Designing a nanobody against CheY

Our target is CheY from Oscillatoriales, a member of the response regulator family known for its role in bacterial chemotaxis. The site spans helices and neighboring loops, where hydrophobic side chains lie among charged and polar ones.

Here is the target: MTNVLVVEDNLLNWKVFEKVLTKLGGFAAQLSEDVETIIEIVKANKADIILMDICLENSYYNGKPINGIEITKLLKANPHTAKVPIMLVTAIGTAKDSEHYMELSGADGFMGKPIVDHQVFISEIKSLIFAKE

And here is the nanobody we start from: QVKLEESGGGLVQAGGSLRLSCAASGSTDDLFLMGWFRQAPGKEREFVADIEWDTGKKYYADSVKGRFTIYRDNYKNTVYLQMNSLKPEDTAVYYCNAILSSSSDPYWGQGTQVTVSS

Predicted complex (target, then binder):
């Protein structure tokens, strides 16, 4: 079963993601906003993809605030975690905004919120997982 | 809370120059990224340039590379955009943008108009 790690600090957003990922996608879904826990999950091969909400509040690493873009950069810079696909999930913006944030962070994909077409959302996730070459 | 205040917009002839400024005030201890987006009438807002606050690494849209230069002043929490060789296509409202490490949604300024006449 494909495991999706959702990095999110809003419980309402998580409930929507969990429902769509499990009911429509047939994925297992897990939640974390804690950087050390995220690293542990990825190193243990317990996440096939990360959905990264870039607008995290109250996330900390080494006692300092850290946002989803910074977490993505950190994961991509560590060879033990860099291989896992990361899709940025953010408030609705333009396609040009998404290209910039992907380049800045090293992320593999982008999806704007709100997720309007759930089938497109699931398809994009599958595309990133199976485009491992 | 962060407040962004842009200045330096105006009317200029094609080939001319302008310098935009954006000062961040409030809870700015963890600035991560500051820069500019722009929006022309009837178009989507688009990225122009930004700078990573701690490293000074700069990013530019392809349409402005070689003509625009972004700078920062860490003491004033201010970012500048030097716009040279301006074209009528650069006409837009320019918005300052900031992202913090403590992140909620990105912060936006109110915008400053740049008009390039032919």
């Amino acid at each position: 079963m494909t495991n999706v790690l959702v990095v999110e600090d809003n419980l309402l957003n998580w409930k929507v993601f969990e429902k769509v990922l499990t009911k429509l996608g047939g994925f297992a879904a897990q939640l974390s906003e804690d950087v050390e826990t995220i690293i542990e999950i990825v190193k243990a091969n317990k996440a096939d993809i990360i959905l990264m909400d870039i607008c995290l509040e109250n996330s900390y690493y080494n006692g300092k605030p850290i946002n989803g873009i910074e977490i993505t950069k950190l994961l991509k810079a560590n060879p033990h975690t860099a291989k896992v696909p990361i899709m940025l999930v953010t408030a609705i913006g333009t396609a040009k905004d998404s290209e910039h944030y992907m380049e800045l962070s090293g992320a593999d994909g982008f999806m704007g919120k709100p997720i309007v077409d759930h089938q497109v959302f699931i398809s994009e996730i599958k595309s990133l997982i199976f485009a491992k070459e | 809370q962060v407040k962004l205040e842009e200045s330096g917009g105006g009317l200029v002839q094609a080939g001319g120059s302008l310098r935009l400024s954006c000062a961040a005030s409030g809870s700015t201890d963890d600035l991560f990224l500051m820069g500019w987006f722009r929006q022309a009438p009837g178009k989507e807002r688009e990225f122009v340039a930004d700078i990573e606050w701690d490293t000074g690494k700069k990013y530019y849209a392809d349409s402005v590379k070689g003509r625009f230069t972004i700078y920062r002043d860490n003491y004033k929490n201010t970012v500048y955009l030097q716009m040279n060789s301006l074209k009528p296509e650069d006409t837009a409202v320019y918005y300052c943008n900031a992202i913090l490490s403590s992140s909620s949604d990105p912060y936006w300024g109110q915008g400053t108009q740049v008009t390039v006449s032919s």

At the outset, the nanobody's CDR3 runs along the target loops carrying E57, P65 and N67, and its CDR1 reaches target I69, E70 and L104. CDR2 and part of the framework face the target helix running from K96 to L104. Every structure and binding effect we discuss is computed rather than measured. Each step mutates the best design so far, which we will call the template.

1. We begin with F32->K in CDR1, and the model suggests that it leaves affinity for CheY far lower than before. The phenylalanine rests against target I69 and E70, whereas the lysine variant cannot be placed reliably. A positive charge might look attractive beside a glutamate, but it is probably a poor exchange for a broad ring covering the isoleucine.

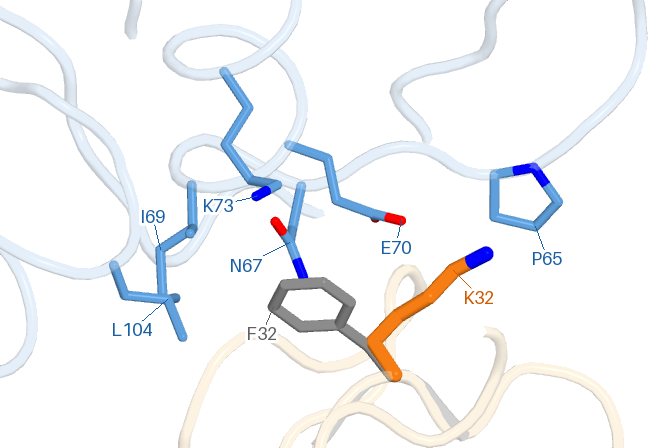
F32->K laid onto the template's pose near target I69 and E70, with the old side chain in gray, the new one in orange and target residues in blue. Only one of the repeated predictions is pictured each time, with dashes for its possible hydrogen bonds; the text goes by what most predictions agree on, which may be fewer bonds.

2. Given S103->I in CDR3, the variant is expected to fall short of the template in binding CheY. The serine only grazes target C55, L56 and N67, and the isoleucine does no more than graze L56 and E57, so the added hydrophobic bulk finds little to grip. Elsewhere, binder D62 comes near target E99, a pairing of negative charges that may add to the cost.

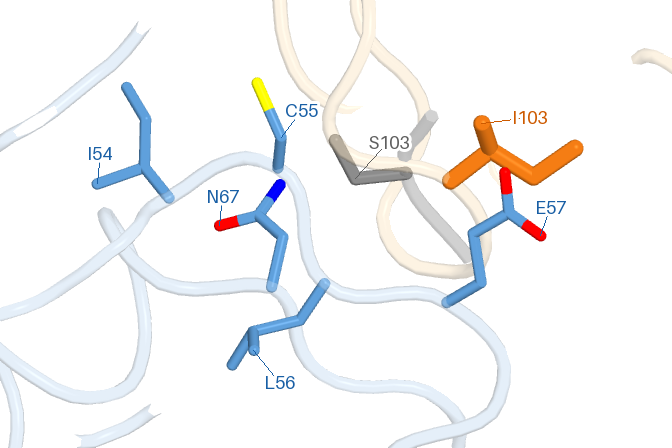
S103->I beside target C55, L56, E57 and N67.

3. For Y59->L in CDR2, predicted affinity is much lower than the template's. The tyrosine lies against H100 and L104 on the target helix, and with leucine no convincing complex emerges. Being hydrophobic is apparently not enough here, and the reach and flat face of the ring may be what this surface needs.

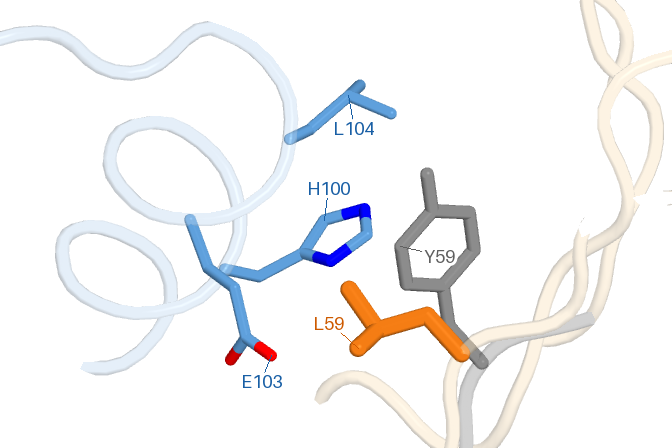
Y59->L beside target H100, E103 and L104.

4. Next comes D30->N/G56->D/S103->A, one mutation in each CDR, and according to the prediction this variant binds better than the template. Binder residue 30 brushes target P65 before and after, and binder residue 56 has no lasting contact in either form. At 103, a glancing contact gives way to a hydrogen bond between the alanine's backbone and that of target L56. Binder F37 and I99 also gain packing against target Y101 and I54, respectively, although binder S101 loses its backbone bond to N67 and binder D62 approaches the like-charged target E99. Alanine may help the loop settle, but we cannot separate the three mutations. All are carried into the new template.

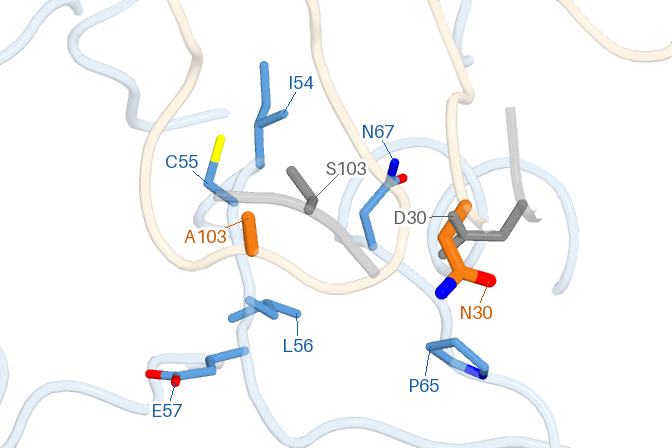
S103->A and D30->N, with target residues including L56, E57 and P65.

5. With L33->I in CDR1, the model suggests that affinity ends up lower than before. Both isomers lean on target L104, so the differences lie further away: binder F37 leaves target Y101, binder I99 leaves I54, and binder A103 loses its backbone bond to L56. Branching closer to the backbone may shift how the nanobody sits.

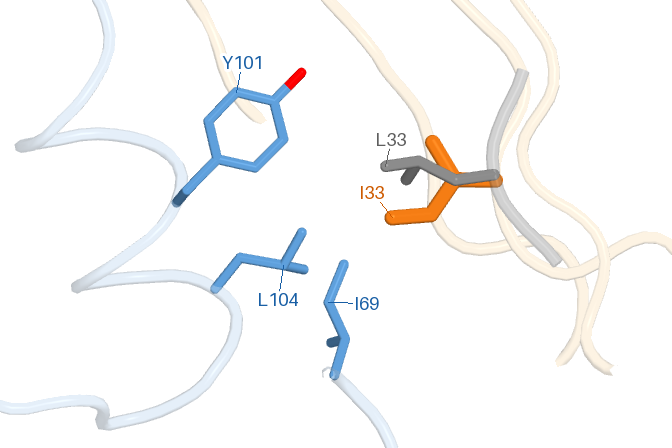
L33->I among target I69, Y101 and L104.

6. Given S104->I in CDR3, we expect binding to fall far short of the template's. The serine lightly touches target C55, L56 and E57, and with isoleucine the model finds no dependable arrangement. A light contact does not guarantee spare room: a bulky, branched residue may crowd the target loop or distort CDR3.

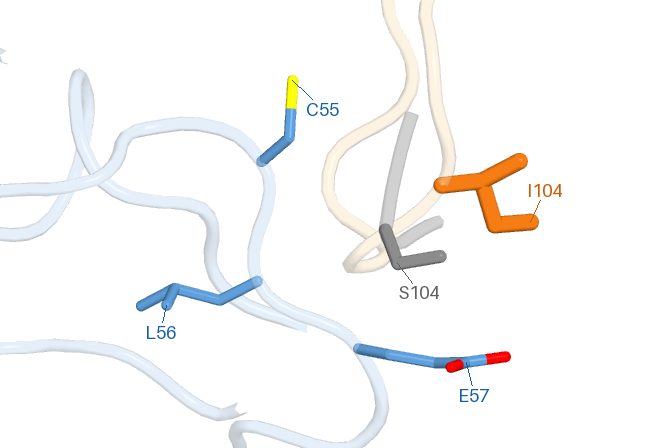
S104->I beside target C55, L56 and E57.

7. For E52->W in CDR2, computed affinity is far below the template's. The glutamate forms a salt bridge with target K73 and lies against target L104. The tryptophan variant has no trustworthy docked structure, so we can only infer that its large, rigid ring is too much for this space.

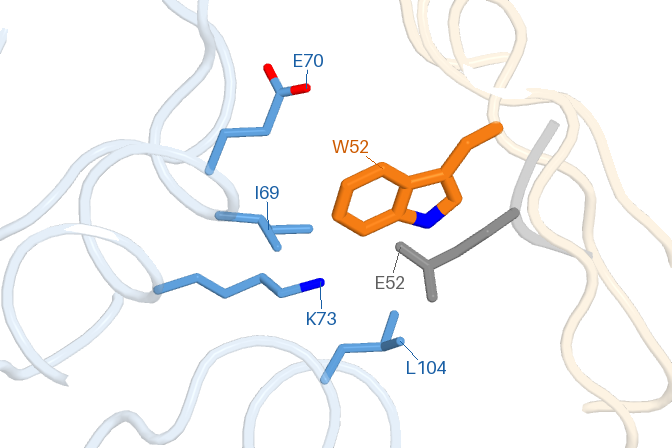
E52->W near target I69, E70, K73 and L104.

8. According to the prediction, the S104->D variant binds CheY less well than the template. Where this CDR3 serine skims the target loop from C55 to E57, aspartate skims only C55, perhaps repelled by E57. The framework contacts shift too: binder R45 gains a salt bridge to target D97, binder E46 loses its bridge to K96, and binder F37 moves from Y101 to D97. Serine stays.

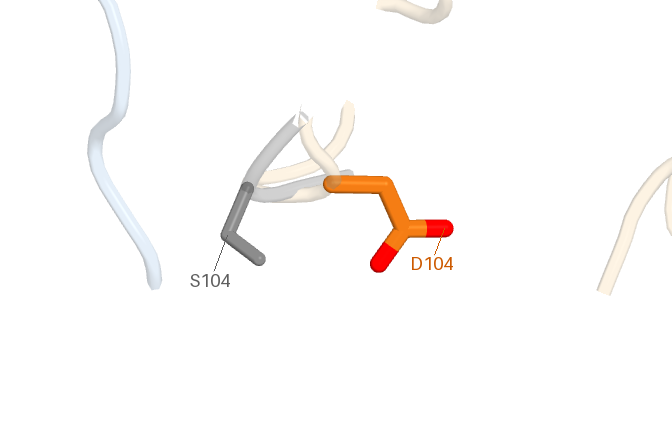
S104->D with the old binder laid onto the new pose, and no target residue near enough to be drawn.

9. The model suggests that A103->L in CDR3 lowers affinity. Alanine bonds through its backbone to target L56, while leucine holds no stable contact at all. Binder F37 again trades target Y101 for D97, and binder R45 pairs with D97 as binder F47 lets go of it. The larger side chain seems to lift this part of CDR3 off the target.

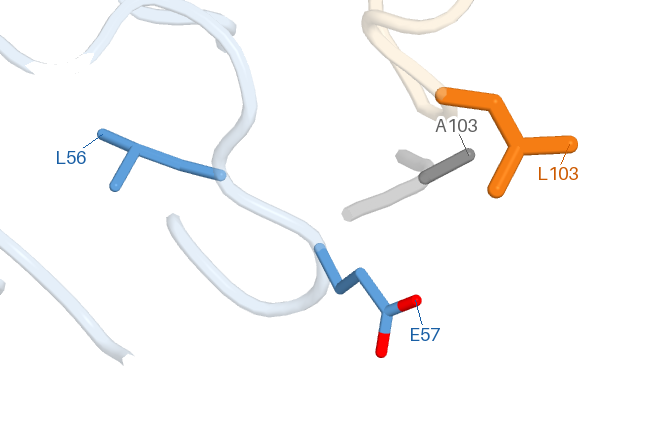
A103->L near target L56 and E57.

10. Given A103->I at the same position, the variant is expected to bind far more weakly than the template. In place of a loop bonded to the backbone of target L56, we have a complex the model cannot settle on. Together with steps 2 and 9, this suggests that the position has little tolerance for bulk.

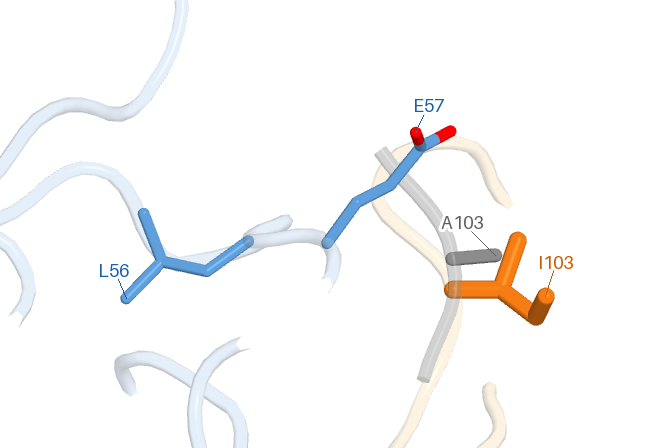
A103->I near target L56 and E57.

11. For S101->N in CDR3, predicted affinity is similar to the template's. The serine sits against target P65 and hydrogen bonds to E70 and, backbone to backbone, to I66. Asparagine keeps a bond to E70, adds bonds to N67 and the P65 backbone, and lies along P65 and I66. Meanwhile, binder L100 and A103 lose their backbone bonds to target N67 and L56. Gains and losses appear to cancel, and the template keeps its serine.

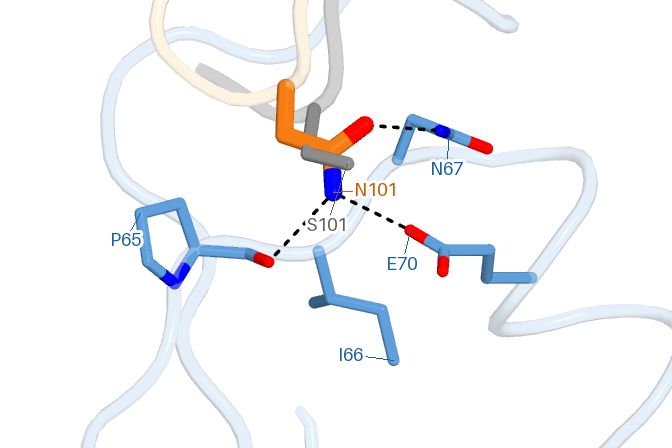
S101->N among target P65, I66, N67 and E70.

12. According to the prediction, the S101->V variant binds much worse than the template. Valine fits against target P65 and I66, but has no polar side-chain group to bond with E70. Binder L100 loses its bond to target N67, while binder S104 gains one to E57. Asparagine also gave up the L100 bond at no net cost, so the likelier problem is leaving E70 without its partner.

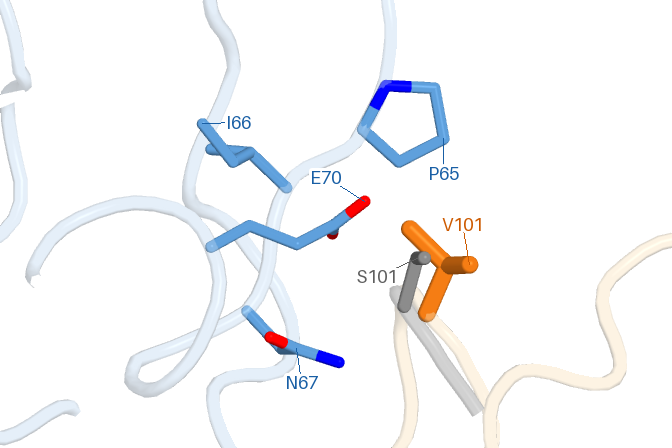
S101->V among target P65, I66, N67 and E70.

13. Back in CDR2, the model suggests that E52->L leaves affinity higher than before. The salt bridge to target K73 disappears, and the packing against target L104 remains. An exposed salt bridge often contributes little because water competes for both charges, and a medium-sized hydrophobic residue plausibly suits L104 better, without the bulk of tryptophan. This variant becomes the template.

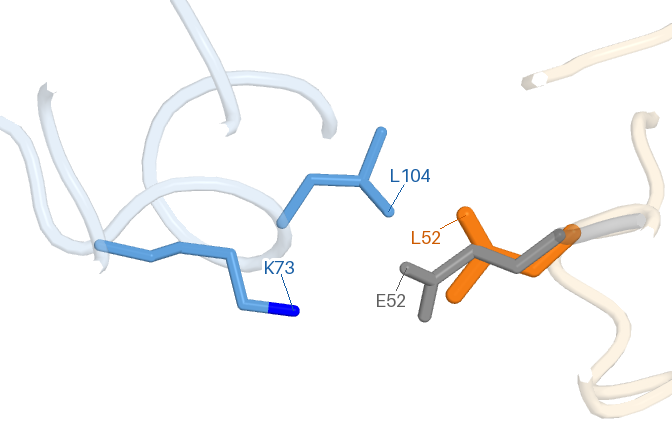
E52->L beside target K73 and L104.

14. Given L52->D/A103->G/S104->I, across CDR2 and CDR3, binding is expected to fall well below the template's, by a large margin. The template's residues engage target L104, the L56 backbone and E57, respectively, but the variant cannot be positioned with any confidence. Aspartate would put charge beside a leucine, and glycine could loosen the loop. S104->I alone was already very costly in step 6, so we cannot tell what the other two add.

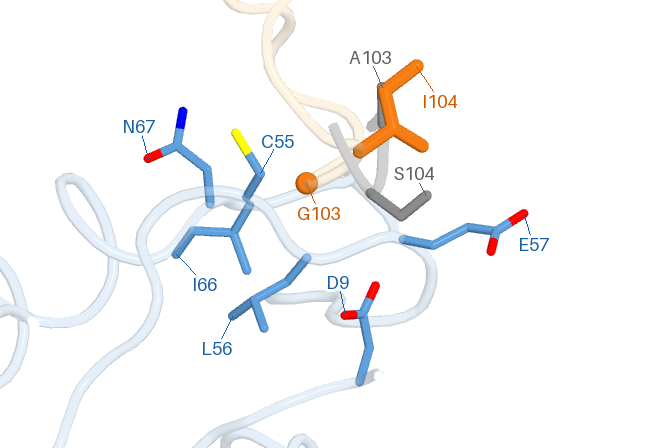
A103->G and S104->I laid onto the template's pose near target C55, L56, E57 and N67.

15. For S102->G in CDR3, modelled affinity is higher than the template's. Serine presses against target P65, whereas glycine only brushes L56, E57, P65 and I66. Next door, however, binder S101 gains packing with target I66 and a hydrogen bond to N67. Binder L100 loses its own bond to N67, and framework residues F37 and E44 release target I92 and T94. The contacts alone do not explain the net gain, though glycine's backbone freedom may let S101 sit better. We carry the glycine forward.

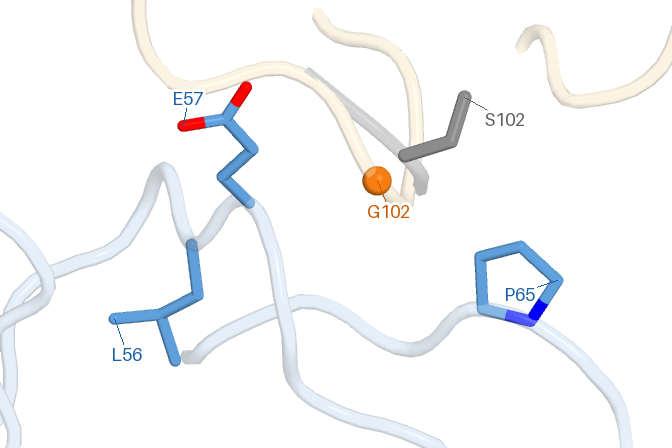
S102->G near target L56, E57 and P65.

16. N30->D/L52->E/A103->S restores a starting residue in each CDR, and according to the prediction it binds far worse than the template. The salt bridge from binder residue 52 to target K73 returns, as does the bond from binder L100 to N67. But residue 30 loosens from target P65, residue 103 loses its backbone bond to L56, and binder F32, I99 and S101 lose packing against N67, I54 and P65, respectively. Step 13 suggests that glutamate accounts for some of the drop, and the other shares are unresolved.

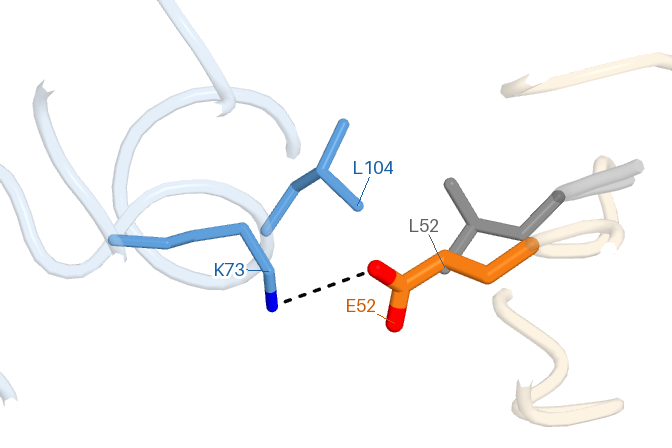
L52->E beside target K73 and L104.

The best design is therefore the one from step 15. It carries D30->N/E52->L/G56->D/S102->G/S103->A and is predicted to bind far better than the starting nanobody, with a confidently modelled interface.

Here is its sequence: QVKLEESGGGLVQAGGSLRLSCAASGSTDNLFLMGWFRQAPGKEREFVADILWDTDKKYYADSVKGRFTIYRDNYKNTVYLQMNSLKPEDTAVYYCNAILSGASDPYWGQGTQVTVSS

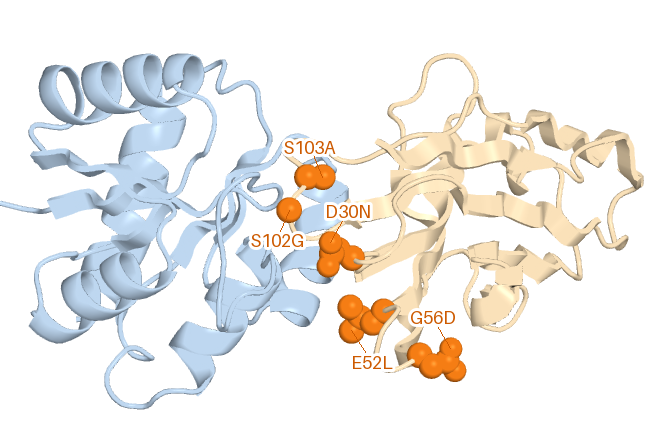
The whole final complex, with CheY in pale blue, the nanobody in pale orange and the side chains that differ from the start as orange spheres.

So what does CheY want from a binder? Against its helices, the predictions favor aromatic residues at binder positions 32 and 59, with phenylalanine over target I69 and E70 and tyrosine over H100, E103 and L104. They favor leucines at 33 and 52, both against target L104, even at the price of the K73 salt bridge. Binder E46, F47 and D50 also hold the helix at K96, D97 and H100, and binder I99 and P106 cover target I54, C55 and I92, though none of these was varied.

Against the target's loops, the predictions favor a compact CDR3: a hydrogen-bonding serine or asparagine at 101 facing target N67 and E70, glycine at 102, a small residue such as alanine at 103 with its backbone paired to target L56, and serine at 104 beside target E57. Binder N30 and D56 arrived together with A103, so their individual worth is unknown. The predictions argue against replacing the rings at 32 and 59 with lysine and leucine, and against isoleucine at 33, tryptophan at 52, valine at 101, aspartate at 104, and bulky hydrophobic side chains at 103 or 104.